# Mutating a helical minibinder against FliT

The target is the flagellar protein FliT from Pseudoalteromonas luteoviolacea: MSASLSNVEDNLTRLESLCKAGELDDAETLMVNVDIGVKQFFSDCNGEVSESQLSLLNQFNERLSQLNQYLTKQKVKVSQQLITQQGNKKKINAYKSV

The starting design is a 71-residue minibinder: MSEDEEEQEEIEAVIRELRFLLKNYKNMPPEQRAKVLKQFPRFFEHVFRLIGEIRDALSELVGERRGRRRR

Structure prediction before any mutation:
């Protein structure tokens, strides 16, 4: 198992924790490191991936899929809150215009 | 809502494609294996974008709450 996939796995675990904690600035920074690590792994492997590395990549895809579902729900919640607040702004502005 | 559904469909398609590619990786010729190498960065890019969008939306909500304080 290559060291770069171990680093990606560690960073993914931290990313999951940061997203659950709502620390999205740190999560965004960590995603840059995950992206670099994945790119570095594929550059080093030259297209040859062992069975254990494929198992890890499969696990990464599943974990990222679950994280994506969680974050998508958070985006919907926050977007709905923004729409509600923007609607309240329009009501306030319409009051001032009348 | 249409934008959110389009983004979700795109992300789900990337996830499905990655699952298929990883499951069949050993049976693929080298050029198809390159698709795996390209799709993982795209998946991370989608997740990265999603995190940023949520953070930006939360910042807007916080700014709105602070504006109410001034009233």
């Amino acid at each position: 198992m290559s060291a770069s996939l171990s680093n990606v796995e560690d960073n993914l675990t931290r990313l999951e924790s940061l997203c659950k904690a709502g620390e999205l600035d740190d999560a965004e920074t960590l995603m840059v490191n995950v992206d670099i690590g994945v790119k570095q792994f594929f550059s080093d492997c030259n297209g040859e991936v062992s069975e254990s590395q494929l198992s890890l990549l499969n696990q990464f895809n599943e974990r990222l899929s679950q994280l994506n579902q969680y974050l998508t729900k958070q985006k919907v919640k926050v977007s709905q809150q923004l729409i509600t607040q923007q609607g309240n702004k329009k009501k306030i502005n319409a009051y001032k215009s009348v | 809502m249409s934008e959110d559904e389009e983004e979700q469909e795109e992300i789900e398609a990337v996830i499905r494609e990655l699952r298929f590619l990883l499951k069949n990786y050993k049976n693929m010729p080298p050029e198809q294996r390159a698709k795996v190498l390209k799709q993982f960065p795209r998946f991370f890019e989608h997740v990265f974008r999603l995190i940023g969008e949520i953070r930006d939306a939360l910042s807007e909500l916080v700014g709105e709450r602070r504006g109410r304080r001034r009233r």

The site on FliT is almost entirely helical. The binder's first helix runs past target Leu54, Leu57, Asn61 and Asn68. Its second helix crosses a hydrophobic surface that includes target Phe42, Val38, Met31, Leu24, Leu71 and Val78, with charged residues such as Asp25, Glu28 and Lys75 nearby.

All structures and binding effects here are computed predictions, not experimental findings. Each variant is made from and compared with the parent, the best design up to that point.

## E53D

E53D modifies the binder's second helix, and predicted affinity holds steady. Binder Glu53 forms a salt bridge with target Lys75, whereas the shorter aspartate only grazes target Asn68. The bridge seems dispensable here, and the starting design remains the parent.

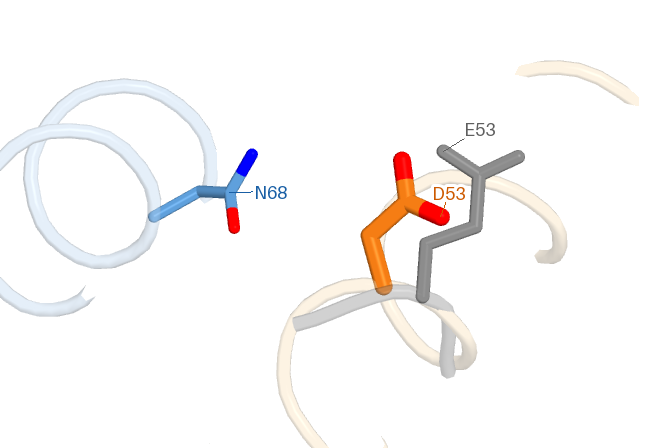
E53D near target Asn68, with the old binder overlaid on the new pose, the old side chain gray, the new one orange and target residues blue. The close-ups each come from a single predicted structure, whose polar contacts are dashed; some don't hold up in repeat predictions, and the text doesn't count them.

## L37V

The predicted outcome of L37V for target engagement is no change. In the second helix, binder Leu37 rests against target Phe42, while valine meets Gly47 in a target loop. The binder also adopts a different pose, so the side chain's own effect is hard to read. Leucine stays.

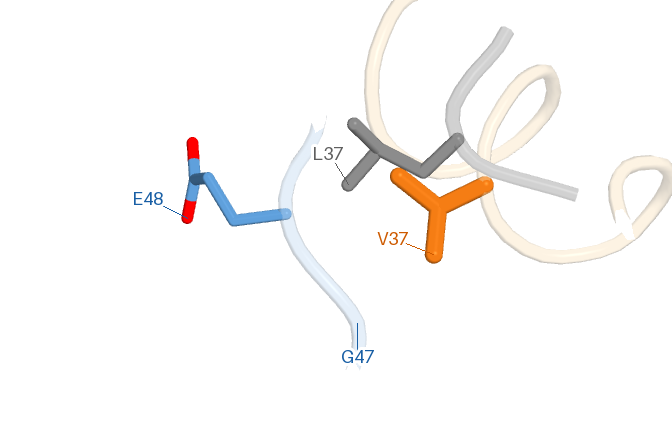
L37V with target Gly47 and Glu48, the old binder overlaid on the new pose.

## E64D

With E64D, modelled binding stays level with the parent. Neither glutamate nor aspartate makes a lasting target contact from this spot late in the second helix, which probably explains the indifference. The mutation is not kept.

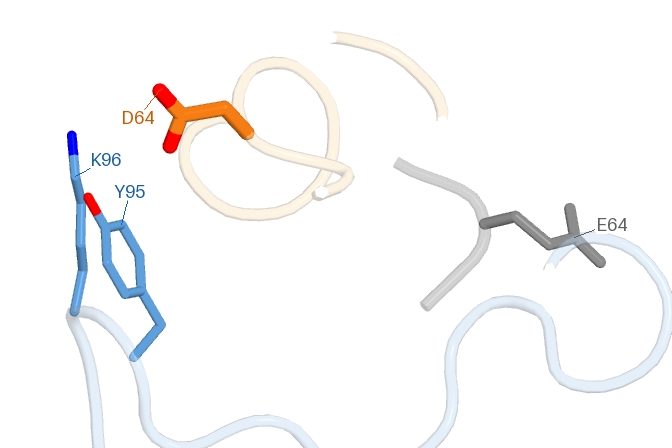
E64D with target Tyr95 and Lys96, the old binder overlaid on the new pose.

## L58E

L58E puts a charge on the second helix, and predicted affinity rises. Both leucine and glutamate lean on target Val78, a contact glutamate can make with the nonpolar part of its side chain.

The packing shifts elsewhere. Binder Val47 gains target Leu67, binder Phe48 trades target Glu28 for Asp35, and binder Phe44 loses target Met31. The gain may come from this resettling of the helix, since the local contact does not explain it. This variant becomes the parent.

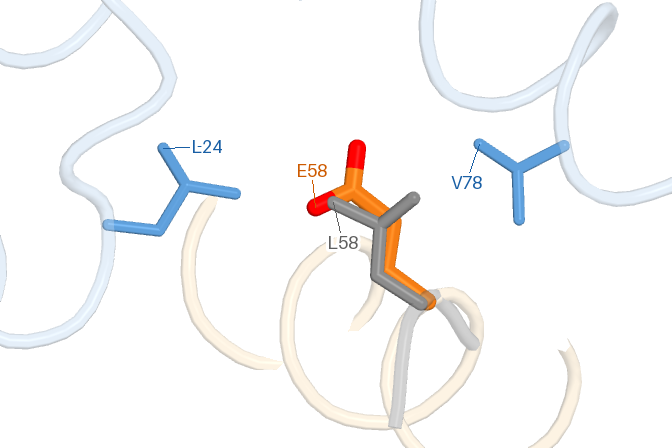
L58E with target Leu24 and Val78.

## E53D on the L58E parent

For E53D in this background, the computed result is no change in engagement. This time binder Asp53 keeps the salt bridge to target Lys75 and also nestles against it, while binder Pro41 loses contact with target Val38. Either acid can evidently reach the lysine, and Glu53 stays.

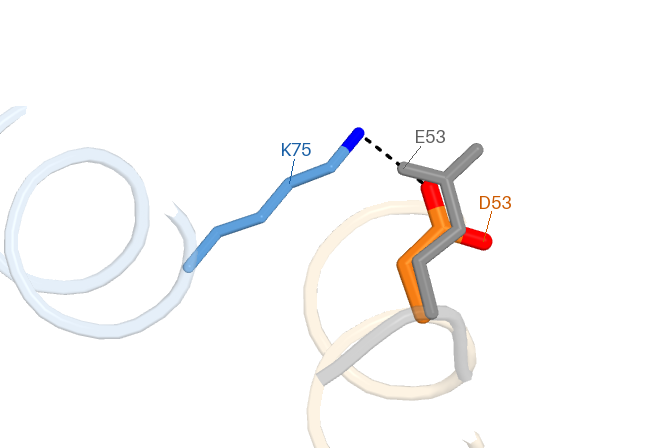
E53D beside target Lys75.

## L37R

With L37R, predicted binding improves over the parent. Binder Leu37 now touches target Phe42, Cys45 and Gly47, and arginine retains only Phe42.

Around it, binder Arg33 gains a hydrogen bond to the backbone of target Gly47, binder Val36 reaches target Phe42, and binder Phe40 reaches target Val38. Binder Pro41 comes away from those last two target residues, and binder Glu45 no longer sits near the like charge of target Asp35. Arginine's long, flexible chain may let its neighbors settle more favorably. L37R joins L58E in the parent.

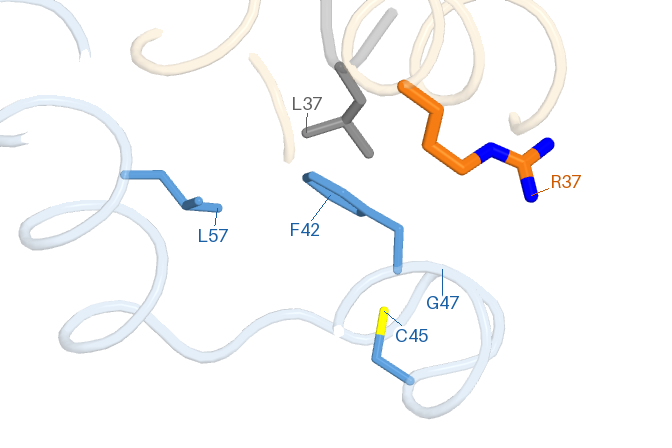
L37R with target Phe42, Cys45, Gly47 and Leu57.

## E53D on the L37R/L58E parent

E53D is applied to the updated binder, and its predicted affinity is about the same. Aspartate again lies against target Lys75 and preserves glutamate's salt bridge. The length of this acid appears to matter little in any of these backgrounds, and the parent is unchanged.

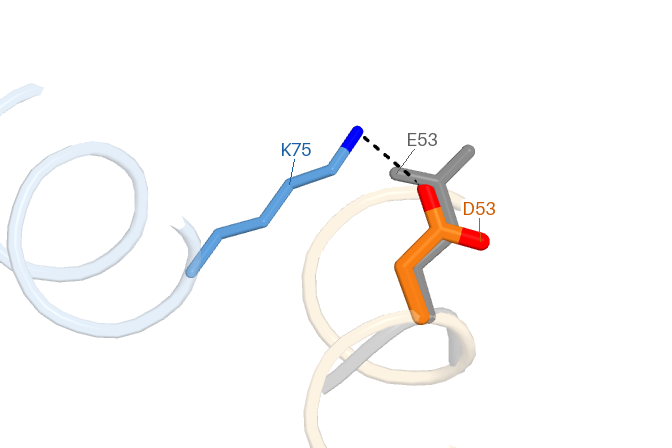
E53D next to target Lys75.

## R37Q

The modelled effect of R37Q on engagement is neutral. Glutamine sits against target Phe42 as arginine does, although binder Tyr25 loses its hydrogen bond to the backbone of target Gly47. This suggests that a flexible side chain with a polar tip is enough, even without a positive charge. Arg37 stays.

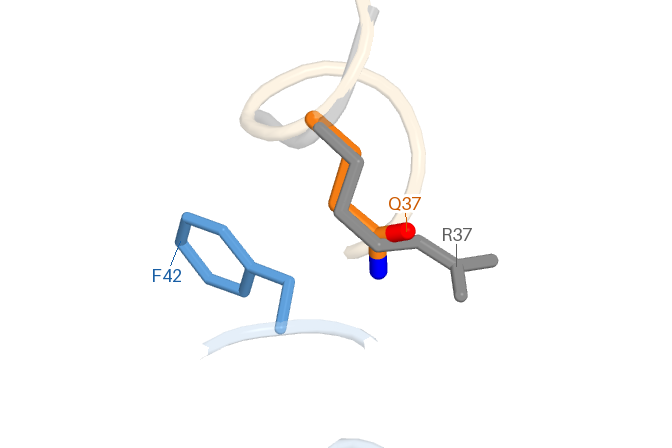
R37Q beside target Phe42.

## I11M

With I11M, predicted binding deteriorates relative to the parent. Binder Ile11, on the first helix, only brushes target Asn68 in this parent, and methionine has no lasting target contact. So small a change hardly explains the loss, though isoleucine may help support the binder's own fold. It is retained.

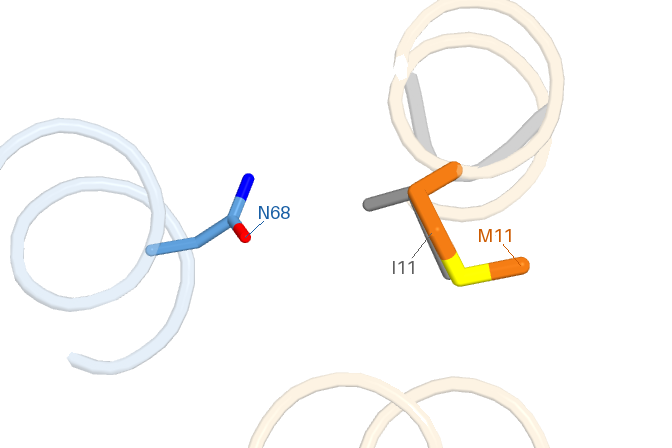
I11M near target Asn68.

## A57Q

A57Q lengthens a side chain on the second helix, and computed affinity holds steady. Binder Ala57 sits against target Val78. Glutamine instead hydrogen-bonds to target Ser79 and contacts Leu82, while binder Glu64 loses its contact with target Gln85. A new hydrogen bond need not be a net gain, since polar groups give up water to form it. The parent keeps alanine.

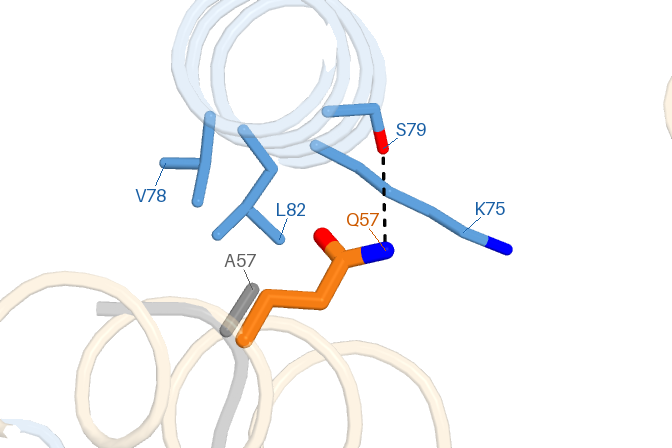
A57Q with target Lys75, Val78, Ser79 and Leu82.

## E64K

E64K makes no appreciable difference to predicted engagement. In the current parent, binder Glu64 touches target Gln85 and forms a salt bridge with Lys89. Lysine reverses the charge and holds neither contact, which suggests that these peripheral interactions contribute little. The mutation is left behind.

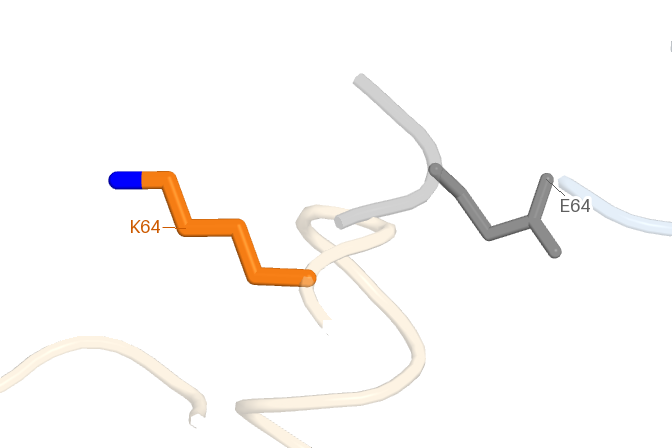
E64K with the old binder overlaid on the new pose and no target residue close enough to draw.

## R37I

With R37I, modelled binding is weaker than the parent's. Both side chains contact target Phe42, so the contacts alone do not account for the drop. Valine only matches leucine at this binder position, arginine improves on leucine, and glutamine matches arginine. Together these results suggest a preference for a flexible, polar-tipped chain over a branched hydrophobic one. Arg37 remains.

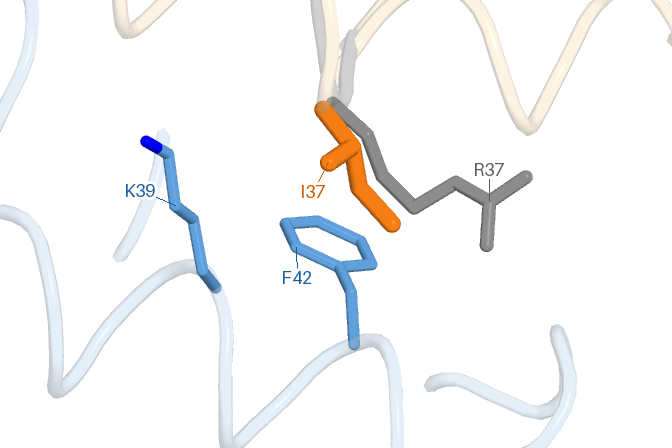
R37I with target Lys39 and Phe42.

## E64S

E64S shortens binder residue 64 and removes its charge, and predicted affinity stays level. Serine gives up both the contact with target Gln85 and the salt bridge to Lys89. As with aspartate and lysine, the position looks tolerant, and the parent stands.

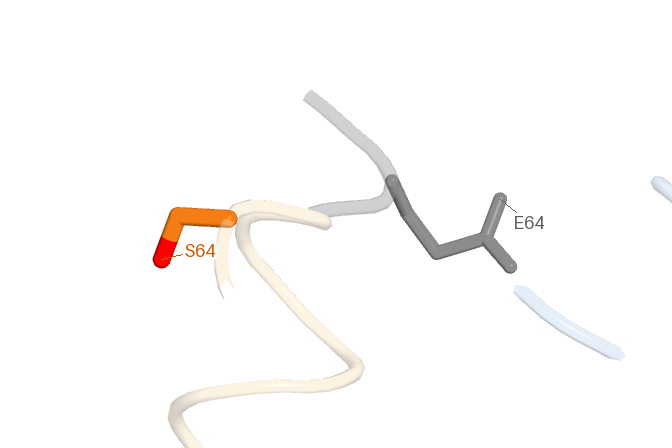
E64S with the old binder overlaid on the new pose and no target residue near enough to show.

## Y25G

The predicted outcome of Y25G for engagement is a loss. Binder Tyr25, on the first helix, lies against target Val49 and Leu54 and hydrogen-bonds to the backbone of Gly47. Glycine keeps only a glancing contact with Leu54.

Binder Arg33 picks up packing against target Gly47, but binder Ile51 loses target Ala27, and binder Glu64 loses target Gln85 and Lys89. Removing the ring probably leaves a gap beside the target's loop, and glycine also tends to destabilize helices. Tyrosine stays.

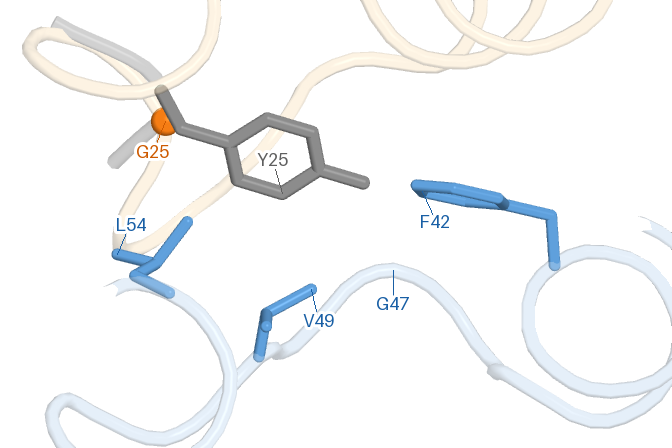
Y25G with target Phe42, Gly47, Val49 and Leu54.

## L22N

With L22N, predicted binding falls far below the parent's. Binder Leu22, on the first helix, fits against target Leu57 and Asn58. Asparagine merely skims those residues, along with target Leu54 and Asn61, and binder Glu64 slips off target Gln85. The likely cost is replacing snug nonpolar packing with an amide that finds no hydrogen-bond partner on the target. Leu22 is kept.

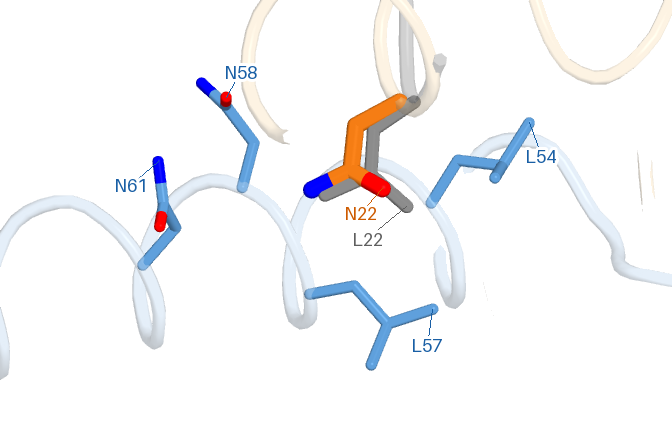
L22N with target Leu54, Leu57, Asn58 and Asn61.

## L18A

L18A trims the residue one helical turn earlier, and predicted affinity drops sharply. Binder Leu18 presses against target Asn61, which alanine scarcely reaches. A new hydrogen bond from binder Glu64 to target Gln85 does not compensate. Leucine's bulk seems to matter even opposite a polar residue, and it may also brace the binder's helices against each other. It stays.

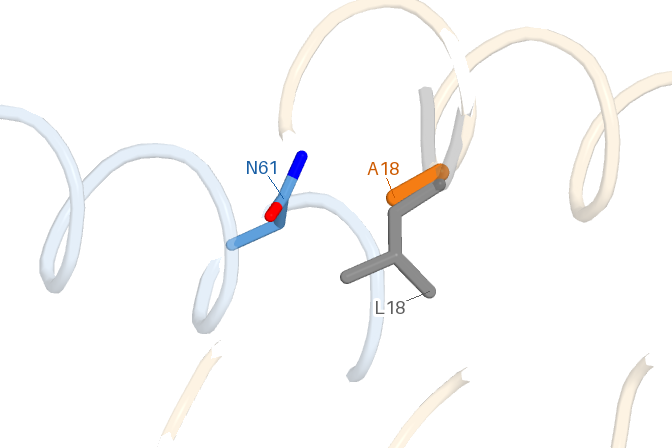
L18A beside target Asn61.

## K26H

For K26H, the computed outcome is no change in engagement. Binder Lys26, on the first helix, lies against target Glu51 and Leu54. Histidine keeps the Leu54 contact and hydrogen-bonds to target Glu51 and the backbone of Val49. Meanwhile binder Arg33 loses its hydrogen bond to target Gly47, so gains and losses may cancel. The parent keeps lysine.

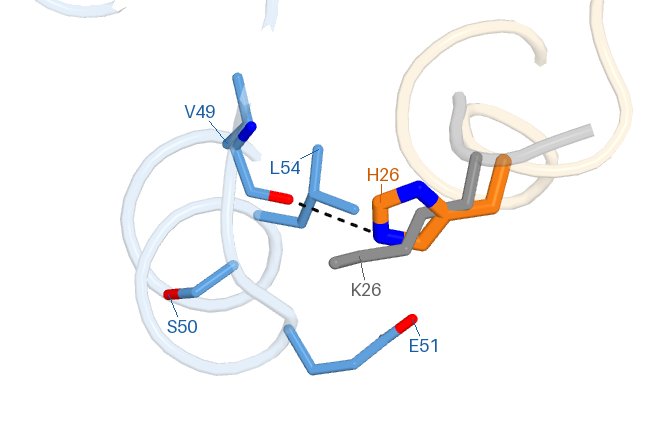
K26H with target Val49, Ser50, Glu51 and Leu54.

## I51M

With I51M, predicted binding holds steady against the parent. Binder Ile51, on the second helix, nestles among target Cys19, Leu24, Ala27, Glu28 and Leu71. Methionine keeps Ala27 and Glu28 but exchanges the others for Leu15 and Met31.

Elsewhere, binder Gln8 gains a hydrogen bond to target Thr72, and binder Glu64 loses target Gln85. The pocket appears to accept either hydrophobic shape, and Ile51 stays.

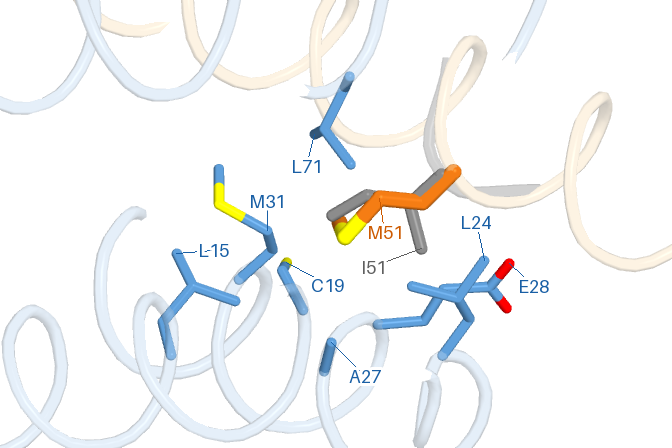
I51M with target Leu15, Cys19, Leu24, Ala27, Glu28, Met31 and Leu71.

## P41G

P41G alters the backbone of the second helix, and predicted affinity rises. Binder Pro41 rests on target Lys39, whereas glycine only grazes target Asp35. Next door, binder Phe40 gains target Leu64 and lets go of target Phe42.

Proline constrains the backbone and lacks the amide hydrogen that helices use for hydrogen bonding. Replacing it may free the helix to seat Phe40 more favorably. The mutation is kept.

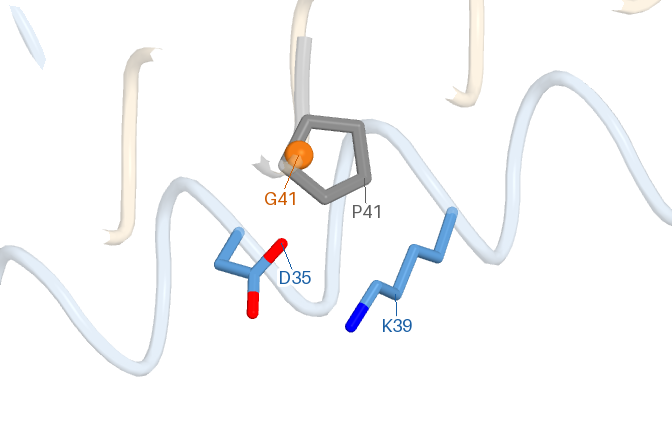
P41G with target Asp35 and Lys39.

## The final design

The best design overall carries L37R/P41G/L58E. It is predicted to bind far better than the starting design, and its interface is modelled with confidence.

Its sequence is: MSEDEEEQEEIEAVIRELRFLLKNYKNMPPEQRAKVRKQFGRFFEHVFRLIGEIRDAESELVGERRGRRRR

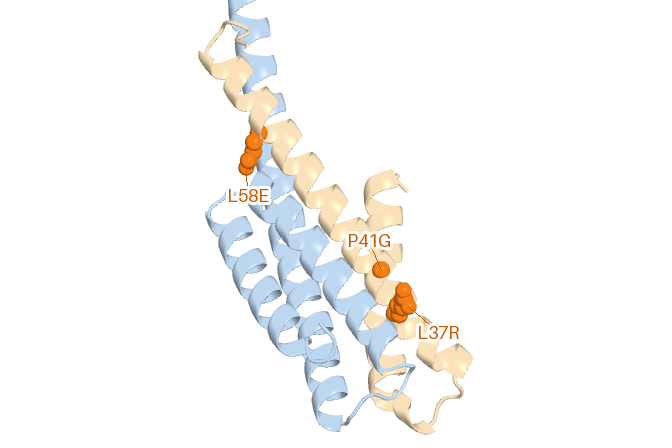
The whole final complex, with the target pale blue, the binder pale orange and side chains that differ from the start shown as orange spheres.

## What FliT wants from a binder

On the binder's first helix, the predictions favor substantial, mostly nonpolar side chains. Leu18 covers target Asn61, Leu22 meets target Leu57 and Asn58, and Tyr25 combines packing on target Val49 and Leu54 with a hydrogen bond to Gly47. Avoid shrinking these residues or making position 22 polar. Isoleucine is also preferred to methionine at binder position 11.

On the second helix, binder Phe40, Phe43, Phe44 and Phe48 cover the surface around target Met31, Val38 and Leu64. Binder Leu50 and Ile54 meet target Leu71, and binder Arg55 pairs with target Asp25 and Glu28. None of these is mutated here, so their importance is inferred from the modelled contacts. The pocket at binder position 51 takes isoleucine or methionine.

More hydrophobicity does not always help. The predictions favor arginine or glutamine over isoleucine at binder position 37, beside target Phe42, and glutamate over leucine at 58, beside target Val78. They also prefer glycine to proline at 41. All the gains come with shifts in the packing of other residues.

Binder positions 26, 53, 57 and 64 tolerate the substitutions tried, even when hydrogen bonds or salt bridges come and go. The predictions therefore favor protecting the nonpolar packing and helping the second helix settle over adding polar contacts at the edges.